Engineer: The surface this nanobody covers lies on a bacterial metal-binding protein and takes in a helix, a strand and nearby loops.

The target is MHTCSHAVVGCMDFRIQKTVENLLEHLNIHQGTYDRVTCAGGAANVDQLKTHLGLSKKLHDSHTAVLSVHEDCGAGAKKEDLLKAAETARSLGFDPKLFYIKLDGTWEEVKAD

The starting nanobody is QVQLVESGGGLVQAGGSLRLSCAASGYTSSIEIMGWFRQAPGKEREGVAAMNIYNGYPLYADSVKGRFTISRDKGKNTVYLQMDSLKPEDTATYYCAAGRGGPNPWDMSHWGQGTQVTVSS

Co-folded model of the target and the binder:
């Protein structure tokens, strides 16, 4: 039986990957403790989000979802899309943590509710 | 351990230009942001310009927008600050700084020794 505590879902955009890595380190979420999903639009991509959070829970018993979208997203994702992403994650049994990633290397935590 | 080395400071008349450079060496894989701060005597150190060195995205303090340009030498862990239309109030010690980013792009963990920029009227 192999498990991880987190699922991390964000955009495939090459400009933000280092920033996401640093965010995870800031949150004390280390290698070996999370599933990682990147796709166009990140957490705003509802179909990919549902599929992979479902698998992460089923296969690895994860319970916390770190969900992000980023500024200037080519797939059209917006900060506001994180609110629907949070609803989706909760419906699948996850506690969502929401982040808007900026190109300057910073992030903003978005509070759901 | 990260080492930052600045160069390019000096004395210049108002309206003139200078170019600062900063090279980073050592364990640089954790660094995401490099930039420049300045401190005039009796004042607090303030951010001037910074750049996400992975994607080239620049930041500027309002007081230098349109006059200063930050750039990088991709693949060499080097940033430059082109300072144009210099004013006497730009006189300060300029420090190269580097950090990993976070909630505040101006939160830096490594600092250079500083280089003096003096702008005469």
């Amino acid at each position: 039986m192999h498990t991880c505590s987190h699922a991390v879902v964000g955009c495939m955009d090459f400009r933000i990957q280092k920033t996401v890595e640093n965010l995870l380190e800031h949150l004390n979420i280390h290698q070996g403790t999370y599933d990682r999903v990147t796709c166009a639009g990140g957490a705003a991509n509802v179909d990919q989000l549902k599929t992979h959070l479902g698998l992460s829970k089923k296969l690895h018993d994860s319970h916390t979802a770190v969900l992000s979208v980023h500024e200037d997203c080519g797939a059209g994702a917006k900060k506001e899309d994180l609110l629907k992403a949070a609803e989706t994650a909760r419906s699948l049994g996850f506690d969502p943590k929401l982040f808007y990633i900026k190109l300057d290397g910073t992030w903003e935590e978005v509070k759901a509710d | 351990q990260v080492q930052l080395v600045e160069s390019g400071g000096g004395l210049v008349q108002a309206g003139g230009s200078l170019r600062l450079s900063c090279a980073a060496s050592g364990y640089t894989s954790s660094i995401e942001i490099m930039g420049w701060f300045r401190q005039a005597p009796g004042k607090e150190r303030e951010g001037v310009a910074a750049m996400n060195i992975y994607n080239g995205y620049p930041l500027y303090a309002d007081s230098v927008k349109g006059r200063f340009t930050i750039s990088r030498d991709k693949g060499k862990n080097t940033v430059y600050l082109q300072m144009d239309s210099l004013k006497p109030e730009d006189t300060a010690t300029y420090y190269c700084a580097a950090g990993r980013g976070g909630p505040n792009p101006w939160d830096m963990s490594h600092w250079g020794q500083g280089t003096q920029v003096t702008v005469s009227s």

Analyst: Numbering runs sequentially along each chain, with no antibody scheme. All structures and binding effects here are computed, not measured. The binder's CDR1 meets the target helix at Lys18, Thr19 and Asn22. CDR2 reaches target Arg15, Leu103 and Asp104, while CDR3 follows the target strand of Gly105, Thr106 and Trp107. Each variant is compared with the parent, the best design so far.

Engineer: Does E32A+Y57V+P103I make the binder stick better?

Analyst: No, predicted binding is far worse, with no reliable pose. In the parent, binder Glu32 hydrogen-bonds to target Thr19 and Asn22, Tyr57 lies against target Leu103 and Asp104, and Pro103 against target Trp107. All three change together, so none can be singled out.

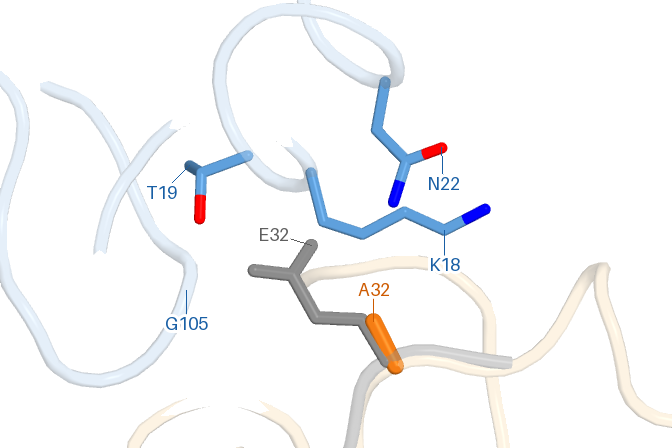
E32A overlaid on the parent's pose near target Lys18, Thr19 and Asn22, with the old side chain gray, the new orange and target residues blue. Each close-up shows one of several predicted models, with close polar atoms joined by dashes; the text counts only contacts that most of the models share.

Engineer: Is the I31V variant worse than the parent?

Analyst: No, it is predicted to be equivalent. Either side chain in this CDR1 position only grazes target Lys18, so the lost carbon probably contributes little.

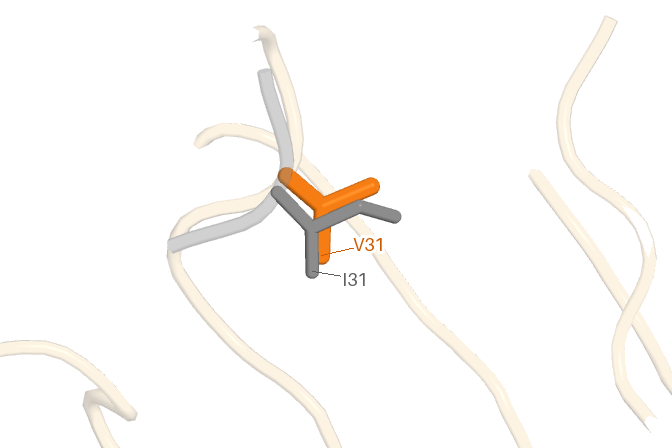
I31V, with no target residue close enough to draw.

Engineer: If S29Y were the only difference, would binding remain the same?

Analyst: Yes, roughly, in the prediction. Binder residue 29 hydrogen-bonds to target Lys18 through its backbone, which tyrosine does as well as serine.

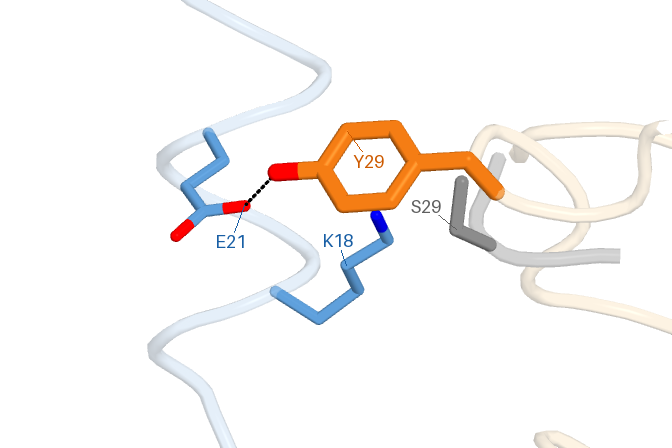
S29Y beside target Lys18 and Glu21.

Engineer: Should E32D+L59F+G102R bind worse?

Analyst: Yes, it is expected to be far worse, and has no dependable pose. It shortens the binder's helix-facing Glu32, enlarges Leu59 near target Asp104, and adds bulk at Gly102, whose backbone pairs with target Gly105 and Trp107. Any of these could be responsible.

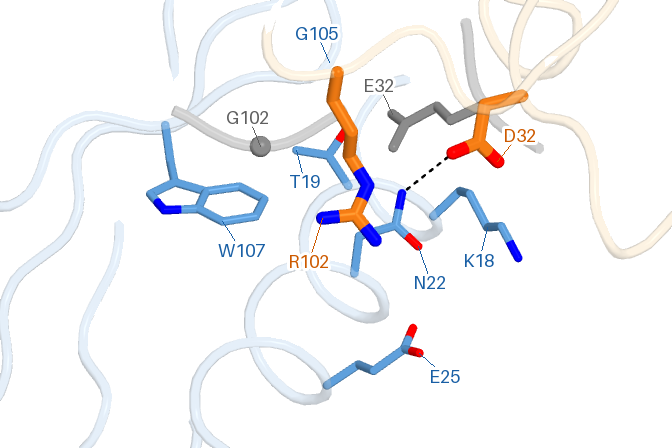
E32D and G102R near target Lys18, Thr19, Asn22, Gly105 and Trp107.

Engineer: Does E32Q+N52R+R100H improve binding?

Analyst: No, modelled binding falls sharply and the pose is uncertain. Besides neutralizing binder Glu32, it replaces Asn52, which bonds to the backbone of target Leu103, and Arg100, which forms a salt bridge with target Glu25. Their effects cannot be separated.

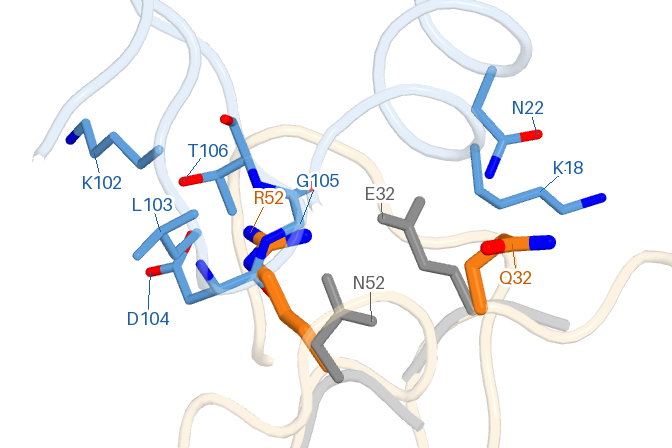
E32Q and N52R overlaid on the parent's pose near target Lys18, Asn22, Leu103 and Asp104.

Engineer: Is Y54T worse than the parent?

Analyst: Yes, it is predicted to be worse. Both residues at this CDR2 position rest against target Lys18, but an aromatic ring presumably covers the lysine's hydrocarbon stretch better than a small threonine.

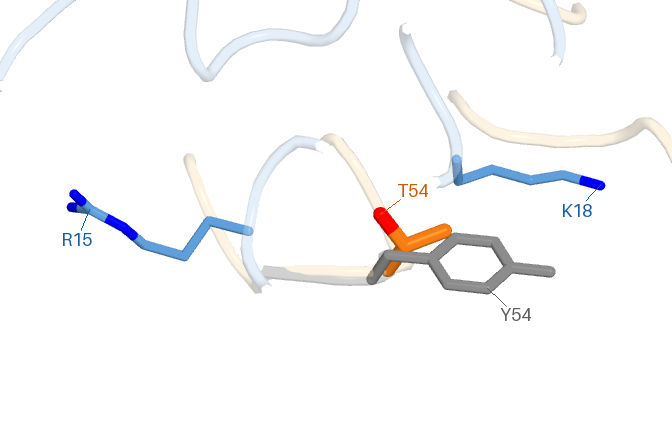
Y54T beside target Arg15 and Lys18.

Engineer: With P103S alone, would binding stay the same?

Analyst: No, predicted binding increases, and this becomes the parent. Binder Pro103 leans on target Trp107, whereas serine only brushes Thr106 and Trp107. The backbone bond from binder Arg100 to target Asn22 also disappears. These contacts don't explain the gain, though removing proline may let CDR3 relax.

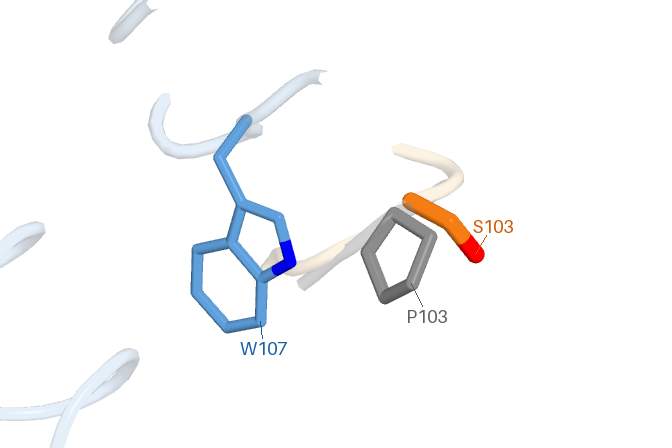
P103S beside target Trp107.

Engineer: Should E32L bind worse?

Analyst: No, the model favors it, so it is carried forward. Leucine gives up the glutamate's hydrogen bonds to target Thr19 and Asn22, but still sits against Lys18 and Thr19 and now reaches Gly105. The backbones of binder Ser30 and Arg100 also gain bonds to target Asn22. A nonpolar side chain may suit this spot between helix and strand because burying a charge is costly.

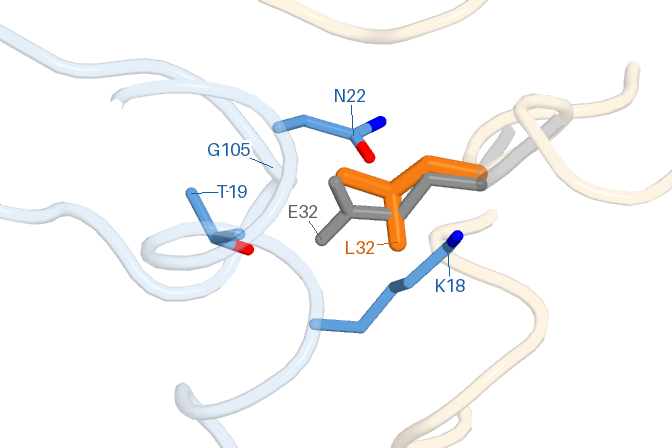
E32L among target Lys18, Thr19, Asn22 and Gly105.

Engineer: Does L32Y+Y57L+G102Q make it stick better?

Analyst: No, it is predicted to be much worse, with no trustworthy pose. Binder positions 32 and 102 grow, while 57 loses the ring that covers target Leu103 and Asp104. Crowding is plausible, but the cause is unresolved.

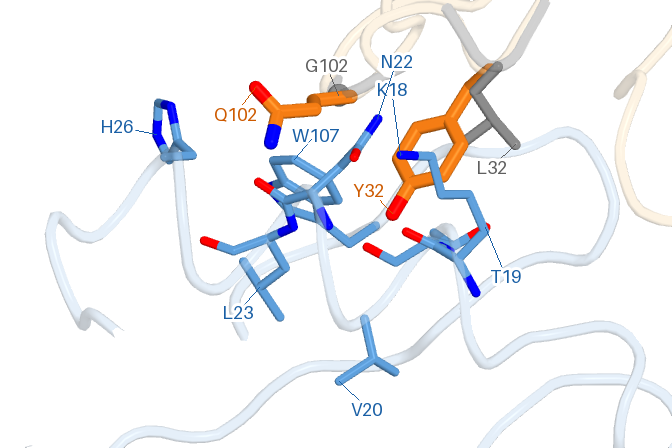
L32Y and G102Q overlaid on the parent's pose near target Lys18, Thr19, Asn22 and Trp107.

Engineer: Is G101K worse than the parent?

Analyst: Yes, far worse in the prediction, which finds no convincing pose. Binder Gly101 hardly contacts target Gly105, yet CDR3 may need its small size or backbone flexibility to lie along the strand.

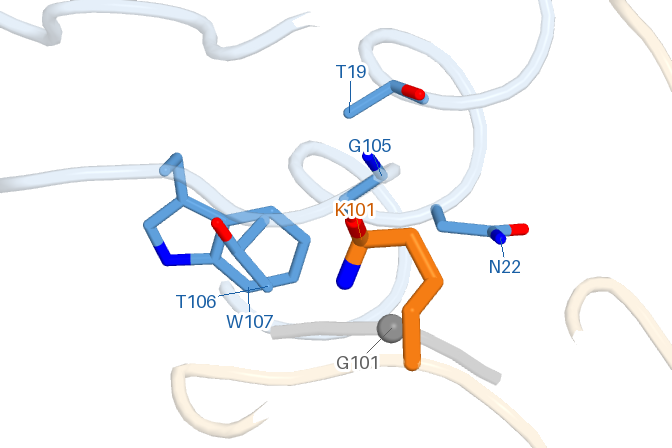
G101K near target Gly105, Thr106 and Trp107.

Engineer: Would L32S+N55G+G102R leave binding unchanged?

Analyst: No, computed binding drops steeply, without a reliable pose. The binder loses the leucine at 32, the Asn55 side chain that bonds to the backbones of target Arg15 and Leu103, and the glycine at 102. Each is a possible cause.

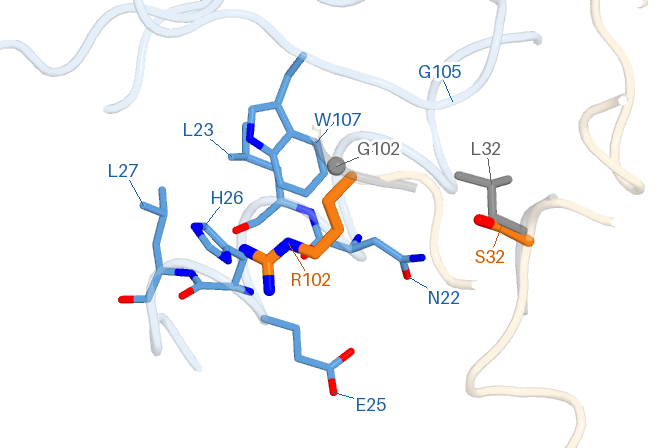
L32S and G102R overlaid on the parent's pose near target Asn22, Gly105 and Trp107.

Engineer: Should N104S bind worse?

Analyst: No, it is expected to bind about the same, and the parent stays. Either residue at this CDR3 position just skims target Thr106, so little seems to be at stake.

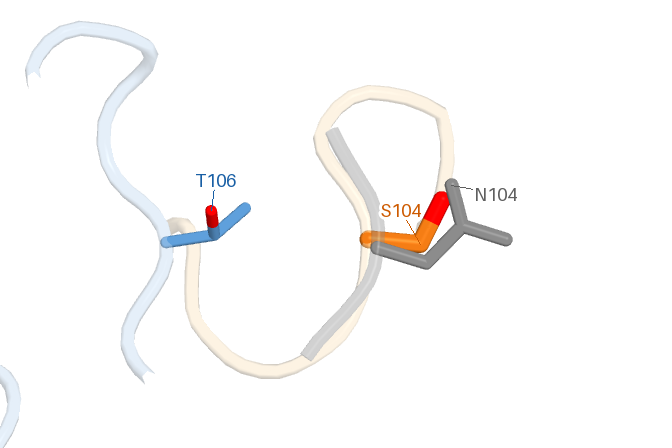
N104S beside target Thr106.

Engineer: Does G101S+S103N+P105K improve binding?

Analyst: No, predicted binding is far worse. Binder Ser101 adds a bond to the backbone of target Gly105, but Gly102 loses its own. Binder Asn103 stays peripheral, and Lys105 gives up proline's close fit against target Asp104 and Thr106. Together they may disturb how CDR3 sits.

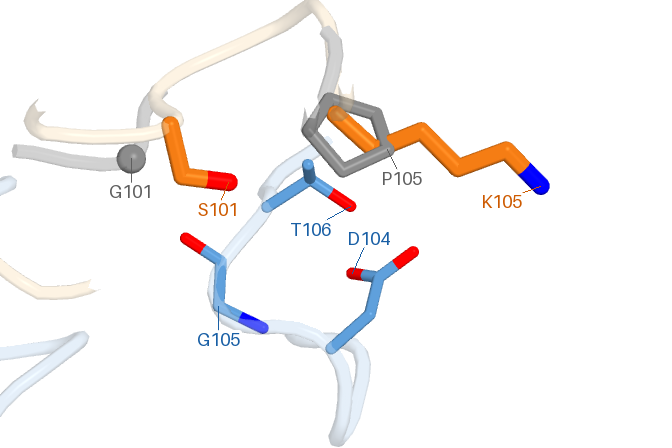
G101S and P105K beside target Asp104, Gly105 and Thr106.

Engineer: Is G102R by itself worse than the parent?

Analyst: Yes, it is modelled as far worse. Arginine keeps the backbone bond to target Trp107 and lies against that residue, but loses the bond to target Gly105. A large side chain probably hinders the loop's close approach, which may also contribute in the earlier variants that replace binder Gly102.

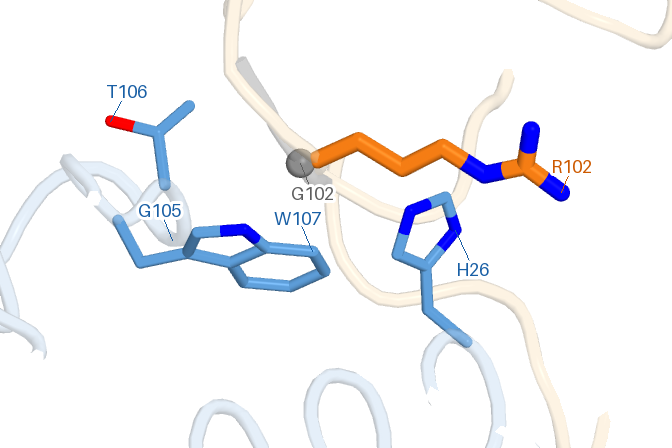
G102R near target His26, Gly105, Thr106 and Trp107.

Engineer: If G101R were the only change, would binding hold?

Analyst: No, it is predicted to fall greatly, with no credible pose. As with lysine, a long charged side chain seems not to fit where binder Gly101 passes target Gly105.

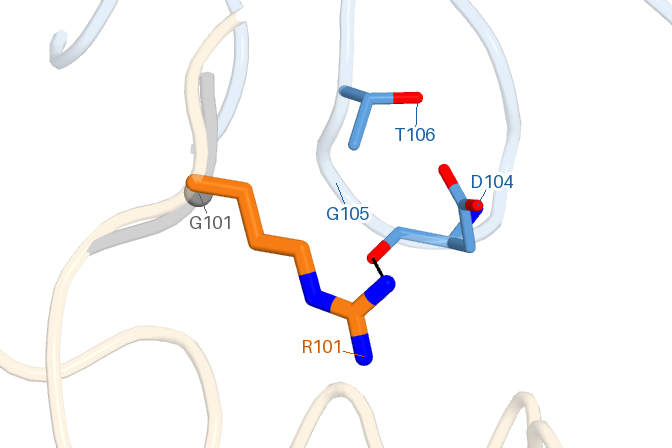
G101R near target Asp104, Gly105 and Thr106.

Engineer: Should S29T+I33V+P105Q bind worse?

Analyst: Yes, it is expected to be worse. Binder Thr29 keeps the backbone bond to target Lys18, but Val33 no longer reaches target Gly105. Binder Gln105 bonds to the backbone of target Asp104 while leaving Thr106, and binder Leu59 loosens from Asp104. Lost packing may outweigh the new bond.

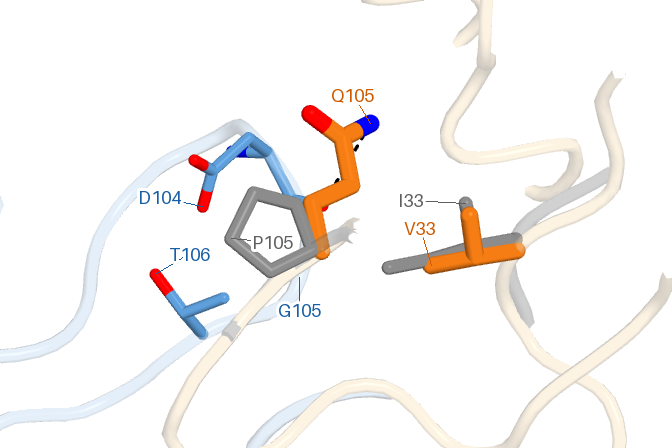
P105Q and I33V beside target Asp104, Gly105 and Thr106.

Engineer: Does L32Q+R100S+P105R make it stick better?

Analyst: No, the prediction is far worse. Binder Gln32 bonds to target Thr19 but leaves Gly105, and Arg105 trades proline's packing for a salt bridge with target Asp104. Binder Ser100 keeps its backbone bond to target Asn22, while Ser30 loses its own. The new polar contacts apparently fail to compensate.

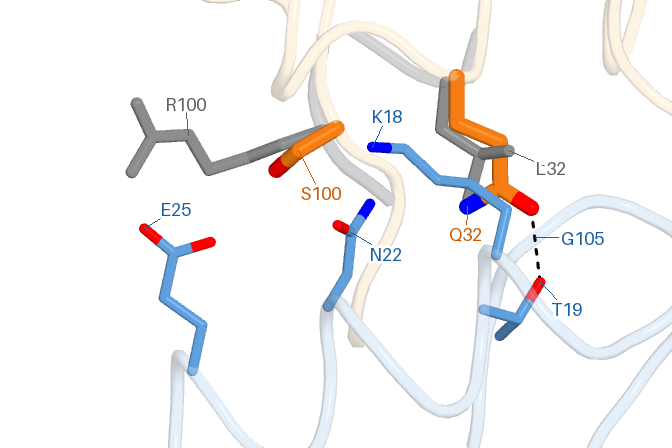
L32Q and R100S near target Lys18, Thr19, Asn22, Glu25 and Gly105.

Engineer: Is Y54W+L59I+S103T worse than the parent?

Analyst: No, it is predicted to be better and becomes the parent. Binder Trp54 rests on target Lys18, Ile59 touches target Asp104 more lightly than leucine, and Thr103 remains peripheral. A broader ring helping would fit the Y54T result, but no replacement is isolated. Binder Gly102 also loses its bond to target Gly105, so that bond appears dispensable.

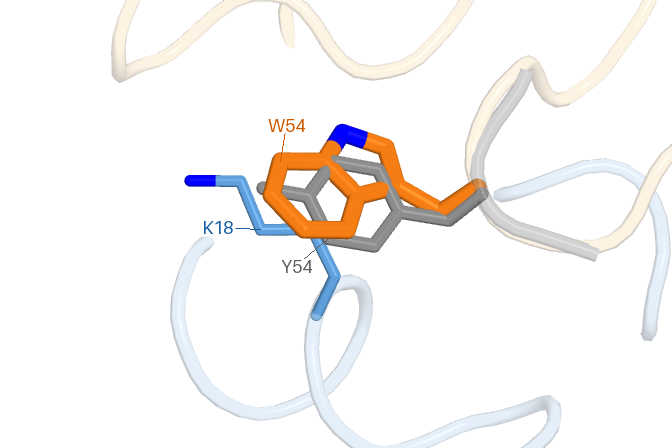
Y54W beside target Lys18.

Engineer: Would S30H+I33L+N104I leave binding the same?

Analyst: No, predicted binding decreases. Binder His30 keeps the backbone bond to target Asn22, and Ile104 still only grazes target Thr106. Leu33, however, leaves target Gly105, while binder Asn52 and Pro105 lose their packing. That may outweigh the contacts regained, including the binder's Arg100 salt bridge to target Glu25.

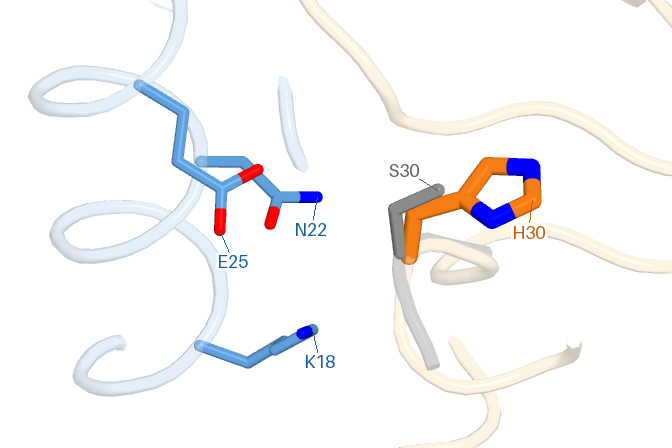
S30H near target Lys18, Asn22 and Glu25.

Engineer: Which design is best overall?

Analyst: The one carrying E32L+Y54W+L59I+P103T. It is predicted to bind far better than the start, with a confidently modelled interface.

Its sequence is QVQLVESGGGLVQAGGSLRLSCAASGYTSSILIMGWFRQAPGKEREGVAAMNIWNGYPIYADSVKGRFTISRDKGKNTVYLQMDSLKPEDTATYYCAAGRGGTNPWDMSHWGQGTQVTVSS

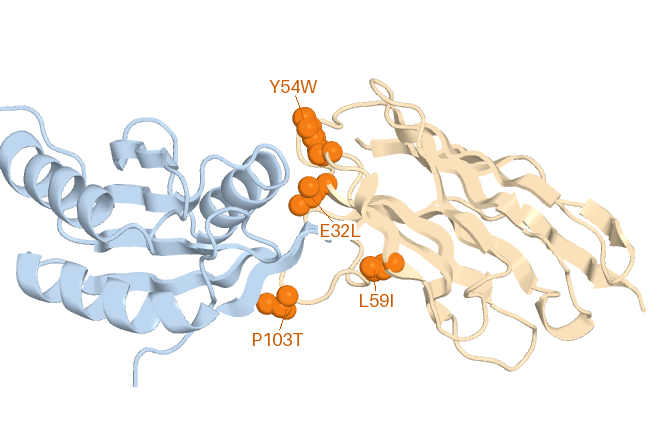
The final complex, with the target pale blue, the binder pale orange and side chains that differ from the start as orange spheres.

Engineer: What does this target want from a binder?

Analyst: The predictions favor leucine over glutamate at binder position 32, between the target's helix and Gly105, and a large aromatic at 54 against target Lys18. In CDR3 they favor glycines at 101 and 102, with 102 bonding to the backbone of target Trp107, and serine or threonine over proline at 103.

The best design also keeps binder Asn52 and Asn55 bonding to the target's loop backbones, Tyr57 over target Leu103 and Asp104, and Ile33 and Pro105 against the strand, though these are only ever replaced in combination. Binder positions 29, 30 and 100 hold the helix through backbone bonds, and 29, 31 and 104 tolerate the single replacements tried. The predictions argue against long side chains at binder 101 or 102, a small one at 54, and trading close packing for extra polar contacts.